# Changing an antibody Fv against a penicillin-binding protein

The target was a penicillin-binding protein transpeptidase domain-containing protein from the Parcubacteria group, possibly just one domain of it.

Target sequence: MSVAVAAKTGTAQVPKKGCSDCYNIWISAFAPYEDPKIVLIIMLEDVEGKLSGVVVPVAKEILNWYFSK

Starting Fv, with each chain numbered sequentially: VH: EVQLVESGGGVVQPGRSLRLSCAASGFTLNKYPTHWVRQAPGKGLEWVAVIIGPAGLTYYADSVKGRFTISRDNSKSTLYLQMNNLRAEDTAVYYCAREPLVETGGIPEFQDYFDYWGQGTLVTVSS VL: QSVLTQPPSVSAAPGQKVTISCSGSSSNIGINDVSWYQQLPGTAPKLLIYDNNKRPSGIPDRFSGSKSGTSATLGITGLQTGDEADYYCGTSEDSFGSRVFGGGTKLTVL

Predicted starting complex, target first:
């Protein structure tokens, strides 16, 4: 990525029938870190396993697209 | 070795000002979110303020907004808290605390915890 | 008062186990990870647990943490007299940059 990004992720366990280890995973990201121009918020619903890092590549792709225009 | 050392506390009258300092060593100050947290005598911890990243973004607890200013001097590796219009309820031990820098997929992530604390400096606001 | 709720005190004999609860809301514990701090008498707080259940280097495995829904729990087994301290839970509030703490729990080892 050509711009610096800063982010915060979060996870909330979601009681769901058939999935006792499911989570909603959030990322709040802003870029550029030095002089923020955009805030991006993404939630992945009902992710099996607590894998908070899985949302990071999604945010990077969107921000890379946004700043490459 | 990461160290944080607060100074500048003392006894002041209500309505007066103090500036606290926190000398940081063992890390690059402007890369880590750095916080002030206070503890009134015999009471619990209360978050006060943070300064985040190279842009120096700041956030404050409602109880201190408009009266306190967090800042830093990266060339001196020092965090500051300017406390104006002090009140009796500002009496506390003031700690500086570091939020760790963690990267996931090349993106630095904010955390929900402090990995290092200073030893604190006492501010007493009394007539 | 404090945003997160902890019992004011707990006690147990040496060698026994205690748990300390921390109750929050959907805007703090519900979406953010919980940390725990030990504050020995006359000292600064020290990180004990982070990311709900992880221990920093140097913290023995008799300290444990968990989170469920909007609540968190610190567990301490094999109690020692040196564990007498105040214990605080902490996390982020939904507002950007903000942090919140419990009111603290005084542990007495009898």
């Amino acid at each position: 990525m050509s711009v610096a990004v800063a982010a915060k992720t979060g996870t909330a366990q979601v009681p769901k029938k058939g999935c006792s280890d499911c989570y909603n995973i959030w990322i709040s990201a802003f870029a550029p870190y030095e002089d923020p121009k955009i805030v991006l918020i993404i939630m992945l619903e009902d992710v099996e396993g607590k894998l908070s890092g899985v949302v990071v590549p999604v945010a990077k792709e969107i921000l890379n697209w946004y700043f490459s225009k | 070795e990461v160290q944080l050392v607060e100074s500048g506390g003392g006894v002041v009258q209500p309505g007066r000002s103090l500036r606290l300092s926190c000398a940081a060593s063992g890390f690059t100050l402007n890369k880590y979110p750095t916080h002030w947290v206070r503890q009134a005598p015999g009471k619990g911890l209360e978050w006060v303020a943070v300064i985040i990243g190279p842009a120096g973004l700041t956030y404050y607890a409602d109880s201190v907004k408009g009266r306190f200013t967090i800042s830093r001097d990266n060339s001196k590796s020092t965090l500051y808290l300017q406390m104006n219009n002090l009140r009796a309820e500002d009496t506390a031990v003031y700690y500086c605390a570091r939020e760790p820098l963690v990267e996931t997929g090349g993106i630095p992530e904010f955390q929900d915890y402090f990995d290092y604390w200073g030893q604190g400096t006492l501010v007493t606001v009394s007539s | 008062q404090s945003v997160l709720t902890q019992p004011p005190s707990v006690s147990a004999a040496p060698g026994q186990k205690v748990t300390i609860s921390c109750s929050g809301s959907s805007s703090n514990i519900g979406i953010n990870d919980v940390s725990w701090y030990q504050q020995l008498p006359g000292t600064a707080p020290k990180l004990l647990i982070y990311d709900n259940n992880k221990r920093p280097s140097g913290i023995p495995d008799r300290f444990s943490g968990s989170k469920s829904g909007t609540s968190a729990t610190l567990g301490i087994t094999g109690l020692q007299t040196g564990d007498e301290a105040d214990y605080y839970c902490g996390t982020s509030e939904d507002s950007f940059g903000s942090r919140v703490f419990g009111g603290g729990t005084k542990l007495t080892v009898l």

All structures and outcomes here come from computation, so each verdict is a prediction and no affinity was measured.

## 1. Light Ile31Leu

The first change swapped isoleucine for its isomer in CDR-L1. The starting Fv had no reliable placement on the target, so light Ile31 had no known partners. The prediction flagged Ile31Leu as probably indistinguishable from the start. The variant could not be placed reliably either, and the starting design remained the incumbent.

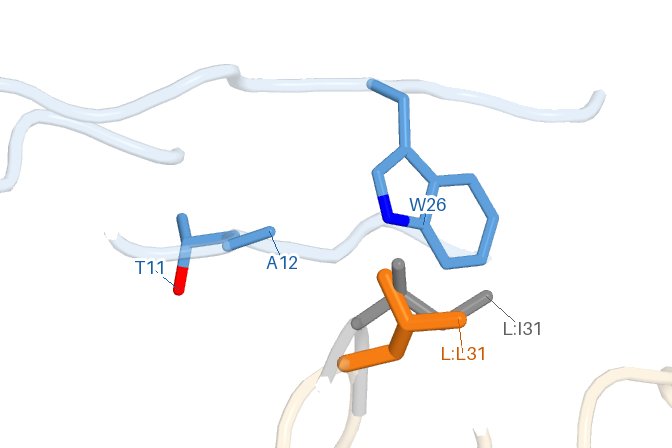
Light Ile31Leu with target Thr11, Ala12 and Trp26, showing the old side chain in gray, the new one in orange and the target's residues in blue. Dashes in these pictures mark polar contacts in a single prediction; some don't hold up in repeat predictions, and the text doesn't count them.

## 2. Light Asn32Ser

Next door, light Asn32, also without assignable contacts, became a smaller polar residue. Bearing Asn32Ser, the binder was predicted to hold the target with about the same strength. Its position stayed uncertain, leaving no contacts to interpret, and the change was dropped.

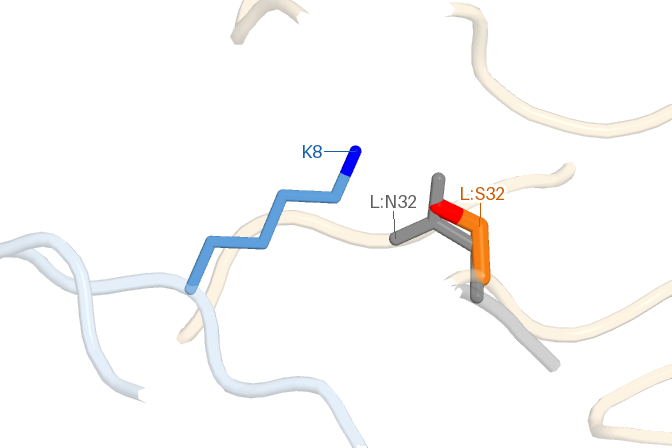
Light Asn32Ser with target Lys8.

## 3. Light Asn52Trp

This variant put a large aromatic ring in CDR-L2, where light Asn52 had no established partner. Once Asn52Trp was introduced, the binder was modelled as neither tighter nor weaker. Extra hydrophobic surface here did not settle the Fv on the target, and Asn52 stayed.

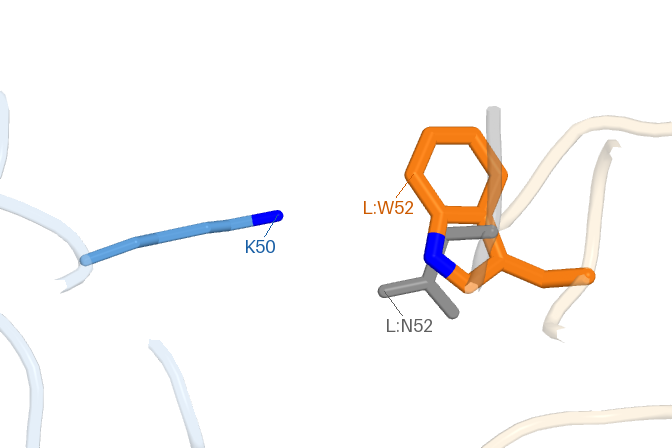
Light Asn52Trp with target Lys50.

## 4. Heavy Pro108Tyr

Heavy Pro108 sat in CDR-H3, again with no contacts that could be trusted. The computed verdict on Pro108Tyr was greatly improved binding, and this variant became the incumbent.

The Fv now had a well-defined position. Heavy Tyr108 rested against target Ala4 and Tyr33, while its backbone hydrogen-bonded to the backbones of target Val5 and Ala7, both in a strand. Proline has no amide hydrogen to donate and restricts backbone shape, so removing it probably let the loop pair with that strand. The ring's packing may have helped too.

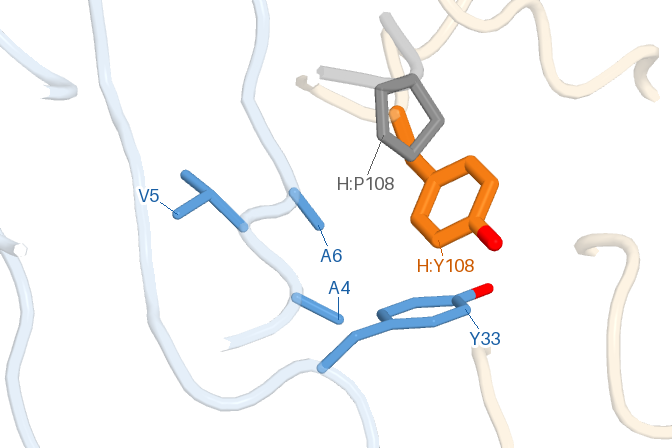
Heavy Pro108Tyr with target Ala4, Val5, Ala6 and Tyr33.

## 5. Heavy Gly53Glu

Heavy Gly53, in CDR-H2, only grazed target Tyr33. Gly53Glu was flagged as probably looser than the incumbent and was discarded.

Heavy Glu53 gained a hydrogen bond to target Tyr33 involving backbone. Heavy Gly106 also bonded to target Val5, and light Phe96 reached target Ala7. However, heavy Lys31 and Leu101 lost their hold on target Tyr33, and heavy Phe110 left target Ala7. Adding a side chain may have disturbed the fit around the tyrosine.

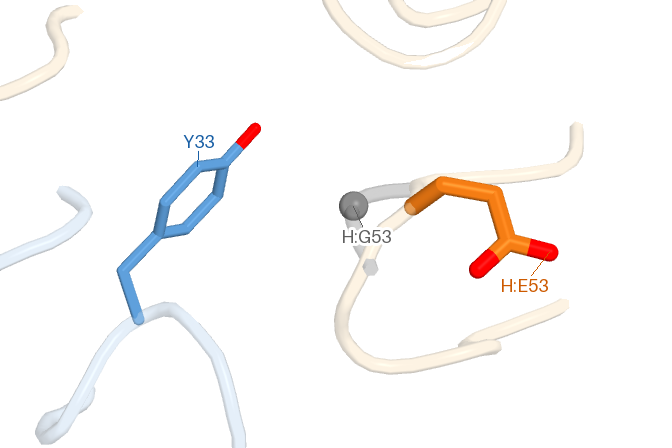
Heavy Gly53Glu with target Tyr33.

## 6. Heavy Ile107Val and light Ser95Pro

Heavy Ile107 lay against target Val5 and the helix residues Val56 and Lys60. Light Ser95, in CDR-L3, hydrogen-bonded to target Ser28. Bearing both substitutions, the binder was predicted to bind more strongly, and it became the incumbent.

Heavy Val107 kept the helix contacts, and light Pro95 traded the hydrogen bond for packing against target Lys8 and Ser28. Heavy Gly106 gained a backbone bond to target Val5. Light Phe96 picked up target Ala6 and Ala7, while heavy Phe110 lost target Ala7 and Phe30. Proline may have steadied CDR-L3, or valine may have eased strand pairing, but neither was tested alone.

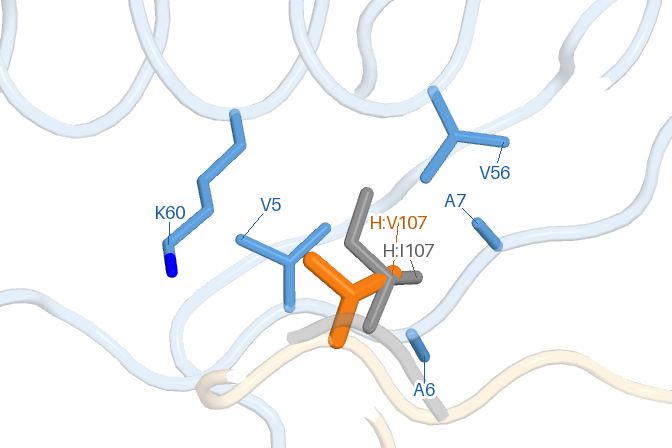
Heavy Ile107Val with target Val5, Ala6, Ala7, Val56 and Lys60.

## 7. Light Ile31Leu

The first change returned in a binder with a defined interface. Light Ile31 now shared a backbone hydrogen bond with target Thr11 and leaned on target Trp26. With Ile31Leu introduced, the binder became neither tighter nor weaker in the prediction.

Leucine kept the backbone bond but lost the tryptophan contact, which suggested that this bit of packing mattered little. The incumbent stood.

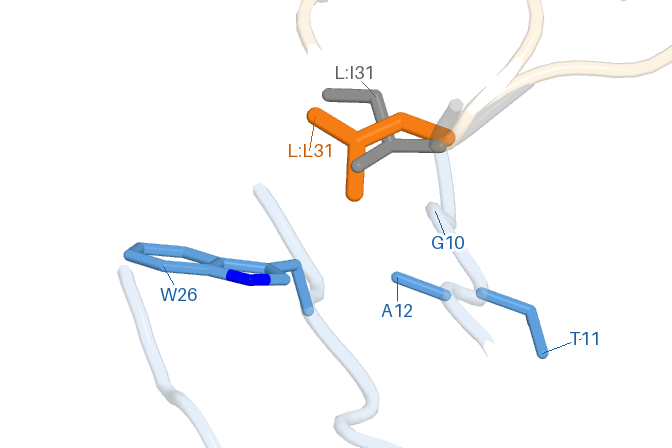
Light Ile31Leu with target Gly10, Thr11, Ala12 and Trp26.

## 8. Light Lys54Glu

This change reversed a charge in CDR-L2, where light Lys54 had no consistent contact with the target. The predicted verdict on Lys54Glu was essentially unchanged binding. Glutamate found no partner either, presumably because the position lay outside the interface, and it was not kept.

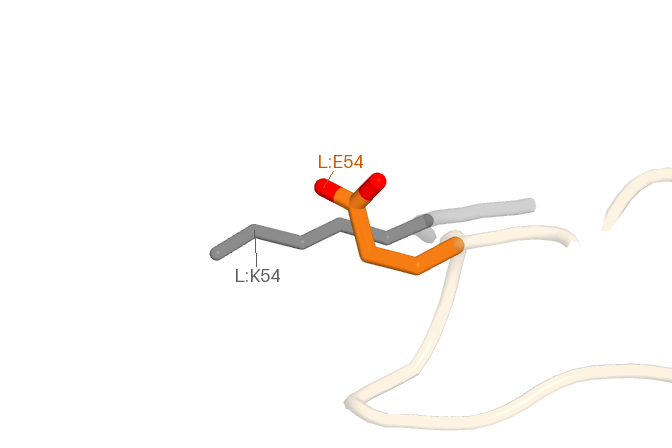
Light Lys54Glu, with no target residue close enough to draw.

## 9. Heavy Tyr108His, heavy Glu109Pro and light Ser92Met

Heavy Tyr108 paired with the target strand and contacted target Ala4 and Tyr33. Heavy Glu109 hydrogen-bonded to target Thr9, and light Ser92 brushed target Lys8. The trio was flagged as probably far looser than the incumbent and was rejected.

The Fv could no longer be placed reliably. A proline within the strand-pairing stretch was a natural suspect, given the earlier result at heavy 108. Still, the more polar histidine or the bulkier methionine could also have been responsible.

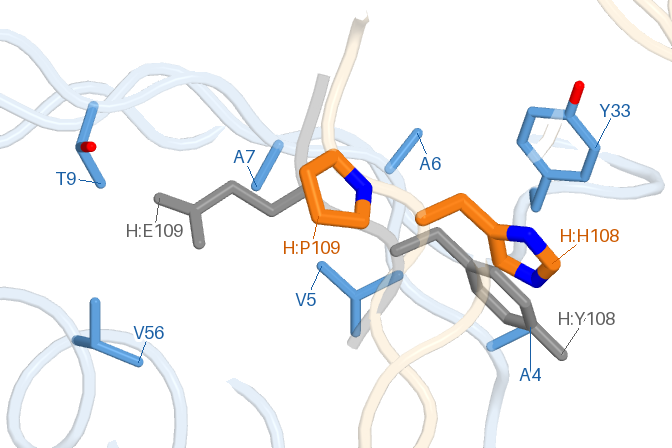
Heavy Tyr108His and Glu109Pro with target Ala4, Val5, Ala6, Ala7, Thr9, Tyr33 and Val56.

## 10. Heavy Ile52Pro and heavy Tyr108Phe

Heavy Ile52, in CDR-H2, lightly touched target Phe30, and heavy Tyr108 still held target Ala4, Val5, Ala7 and Tyr33. Bearing Ile52Pro and Tyr108Phe, the binder was expected to bind with about the same strength, so the incumbent stayed.

Heavy Phe108 kept the backbone bonds and the contact with target Tyr33, though not Ala4. Heavy Pro52 made no lasting contact, heavy Leu57 lost target Phe30, and heavy Phe110 lost target Tyr33. Unless the two changes offset each other, the hydroxyl at heavy 108 was dispensable.

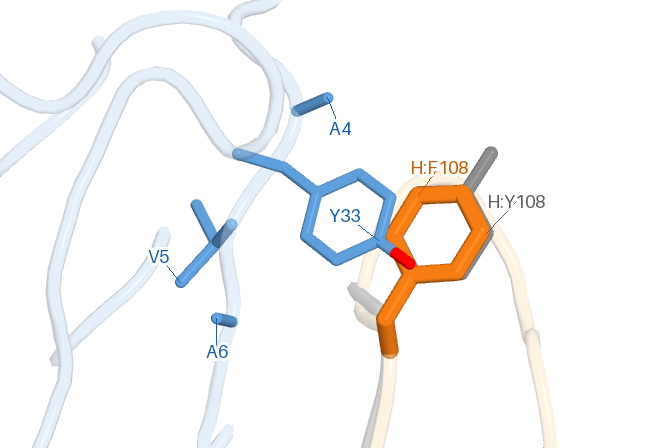
Heavy Tyr108Phe with target Ala4, Val5, Ala6 and Tyr33.

## 11. Heavy Gly53Ala and light Phe96Tyr

Heavy Gly53 skimmed target Tyr33, while light Phe96 covered target Ala6, Ala7, Lys8, Ser28 and Phe30. Once Gly53Ala and Phe96Tyr were introduced, the Fv became a weaker binder in the model, and both were dropped.

Light Tyr96 retained only a faint contact with target Ser28, and light Ile31 lost target Trp26. The added hydroxyl may have fitted poorly on this largely nonpolar patch. Heavy Ala53 gained a hydrogen bond involving backbone with target Tyr33, as glutamate had, so it could have shared the blame.

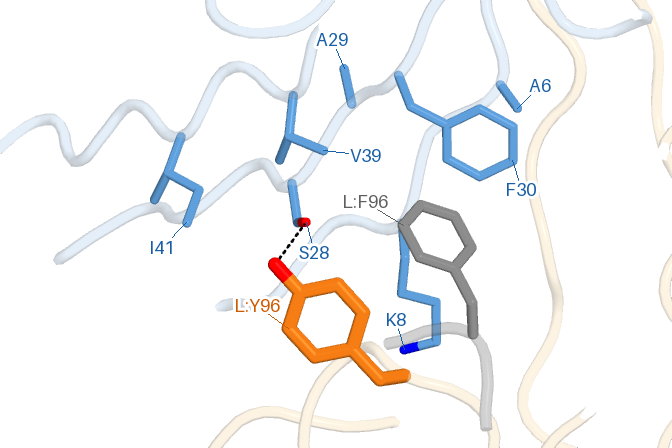
Light Phe96Tyr with target Ala6, Lys8, Ser28, Ala29, Phe30, Val39 and Ile41.

## 12. Light Pro95Leu

Light Pro95 sat against target Lys8 and Ser28. The computed verdict on Pro95Leu was little change in binding, and proline was retained.

Leucine contacted target Lys8 and Trp26, and heavy Phe110 regained target Ala7 and Phe30. In exchange, heavy Gly106 lost its bond to target Val5, heavy Tyr108 left target Ala4, and light Phe96 left target Ala6. These shifts apparently balanced, so proline's rigidity did not seem essential here.

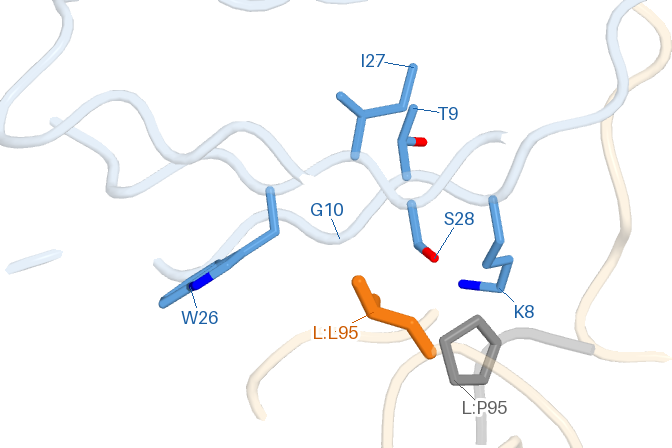
Light Pro95Leu with target Lys8, Thr9, Gly10, Trp26, Ile27 and Ser28.

## 13. Heavy Phe110Val and heavy Gln111Asp

Heavy Phe110 pressed against target Ala6, Lys8 and Tyr33 and shared a backbone bond with target Ala7. Heavy Gln111 only grazed target Lys8. The pair was flagged as probably looser than the incumbent and was not carried forward.

Heavy Val110 kept the backbone bond and the lysine contact but no longer reached target Ala6 or Tyr33. Heavy Asp111 stayed marginal and formed no salt bridge with target Lys8. Losing the ring was the likelier cause, although it was not isolated.

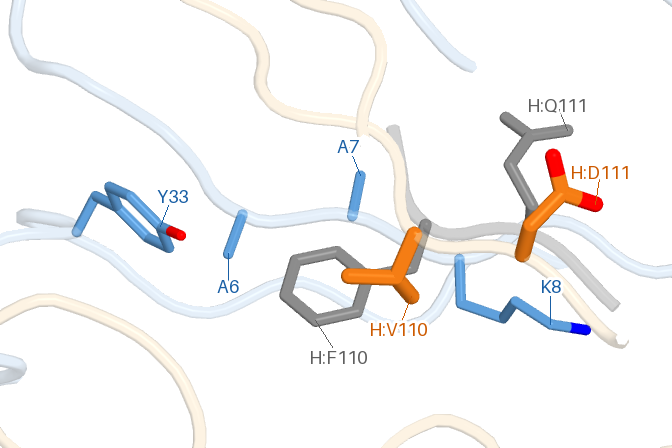
Heavy Phe110Val and Gln111Asp with target Ala6, Ala7, Lys8 and Tyr33.

## 14. Heavy Leu101Ile, heavy Glu109Ile and light Ile31Leu

Heavy Leu101, in CDR-H3, rested on target Tyr33, and heavy Glu109 hydrogen-bonded to target Thr9. Light Ile31 contacted target Thr11 and Trp26. Bearing all three substitutions, the binder was predicted to bind more strongly, and it took over as the incumbent.

Light Leu31 kept its backbone bond and now nestled against target Gly10, Thr11 and Trp26. Heavy Ile101 only brushed target Tyr33, heavy Ile109 brushed target Ala7 and Val56, and heavy Tyr108 lost target Ala4.

Ile31Leu alone had been neutral, so the gain probably needed at least one heavy-chain change. Isoleucine favors an extended backbone and may have suited the nonpolar surroundings of heavy 109 better than glutamate, but the contacts did not settle this.

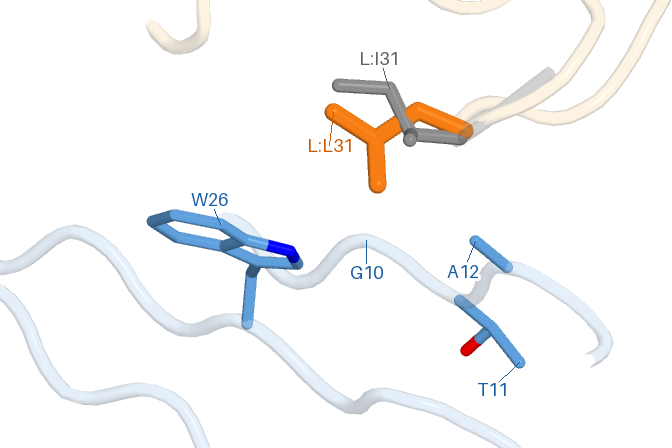
Light Ile31Leu with target Gly10, Thr11, Ala12 and Trp26.

## 15. Heavy Gly106Tyr and heavy Ile109Ala

Heavy Gly106 made a backbone bond with target Val5, and heavy Ile109 lightly touched target Ala7 and Val56. Once Gly106Tyr and Ile109Ala were introduced, the binder was computed to be weaker, so the incumbent stayed.

Heavy Tyr106 kept the bond and added target Ser2 and Val3. Heavy Tyr108 regained target Ala4, and light Phe96 reached target Ala29. But heavy Gly105 lost its hydrogen bond to target Lys60, heavy Val107 came off target Val5 and Val56, and heavy Ala109 only grazed target Ala7. Either change could have loosened the loop from the helix, which apparently outweighed the new packing.

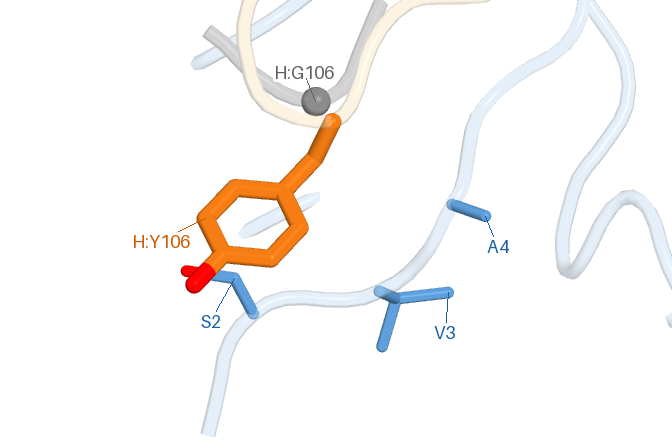
Heavy Gly106Tyr with target Ser2, Val3 and Ala4.

## 16. Heavy Asp112Tyr

Heavy Asp112, in CDR-H3, formed a salt bridge with target Lys8. The predicted verdict on Asp112Tyr was greatly reduced binding, and the change was rejected.

Tyrosine lay against target Lys8 and hydrogen-bonded to the backbone of target Thr9. Heavy Ile109 settled on target Val56, and light Leu31 gained a hydrogen bond to target Trp26 while losing target Gly10. The salt bridge disappeared, as did light Asn32's hydrogen bond to target Lys8 and heavy Ile52's contact with target Phe30. Most likely the lysine's charged tip was left without its partners, a cost that the ring's packing could not repay.

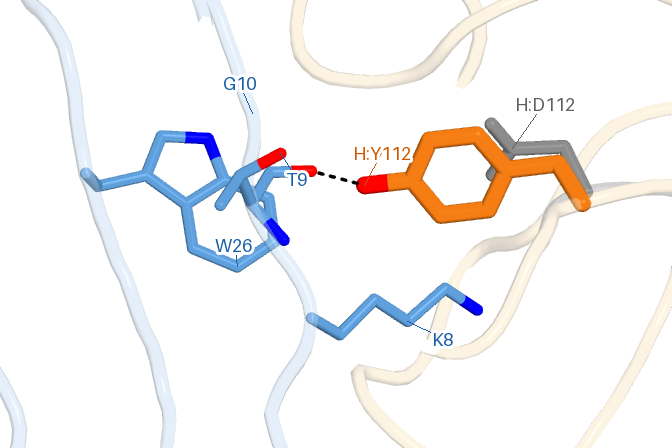
Heavy Asp112Tyr with target Lys8, Thr9, Gly10 and Trp26.

## What this target wants from a binder

Variant 14 was the best overall, with a confidently modelled interface and far better predicted binding than the start. It carried heavy Leu101Ile, Ile107Val, Pro108Tyr and Glu109Ile, plus light Ile31Leu and Ser95Pro.

Final sequence: VH: EVQLVESGGGVVQPGRSLRLSCAASGFTLNKYPTHWVRQAPGKGLEWVAVIIGPAGLTYYADSVKGRFTISRDNSKSTLYLQMNNLRAEDTAVYYCAREPIVETGGVYIFQDYFDYWGQGTLVTVSS VL: QSVLTQPPSVSAAPGQKVTISCSGSSSNIGLNDVSWYQQLPGTAPKLLIYDNNKRPSGIPDRFSGSKSGTSATLGITGLQTGDEADYYCGTSEDPFGSRVFGGGTKLTVL

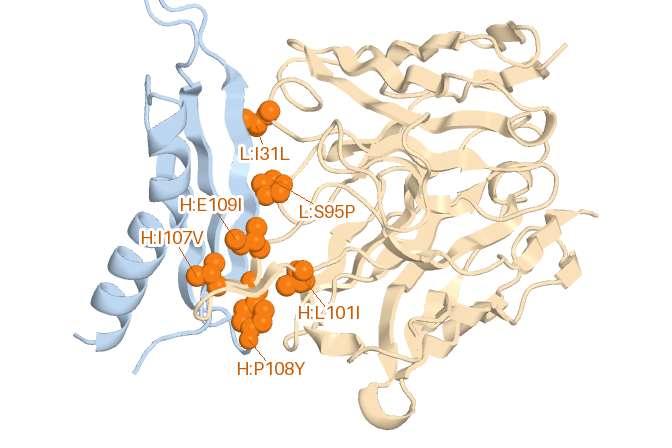
The final complex, with the target in pale blue, the binder in pale orange and side chains that differ from the start as orange spheres.

The predictions favored a CDR-H3 that paired with the target strand at Val5 and Ala7 through the backbones of heavy 106, 108 and 110. They also favored an acidic partner for target Lys8, supplied by heavy Asp112 and supported by light Asn32. The clearest single-change evidence came from heavy 108 and 112.

Aromatic side chains suited the surface around target Ala6, Phe30 and Tyr33: tyrosine or phenylalanine at heavy 108 and, on less direct evidence, phenylalanine at heavy 110 and light 96. Aliphatic residues suited heavy 107 and 109 near target Val56, and light 31 near target Thr11 and Trp26. Light 95 accepted proline or leucine.

The predictions argued against proline in the pairing stretch and against trading the salt bridge for bulk. Variants that replaced heavy Gly53 or Gly106, shrank heavy Phe110 or added a hydroxyl to light Phe96 were also predicted to be weaker, though among these only Gly53Glu was tested alone.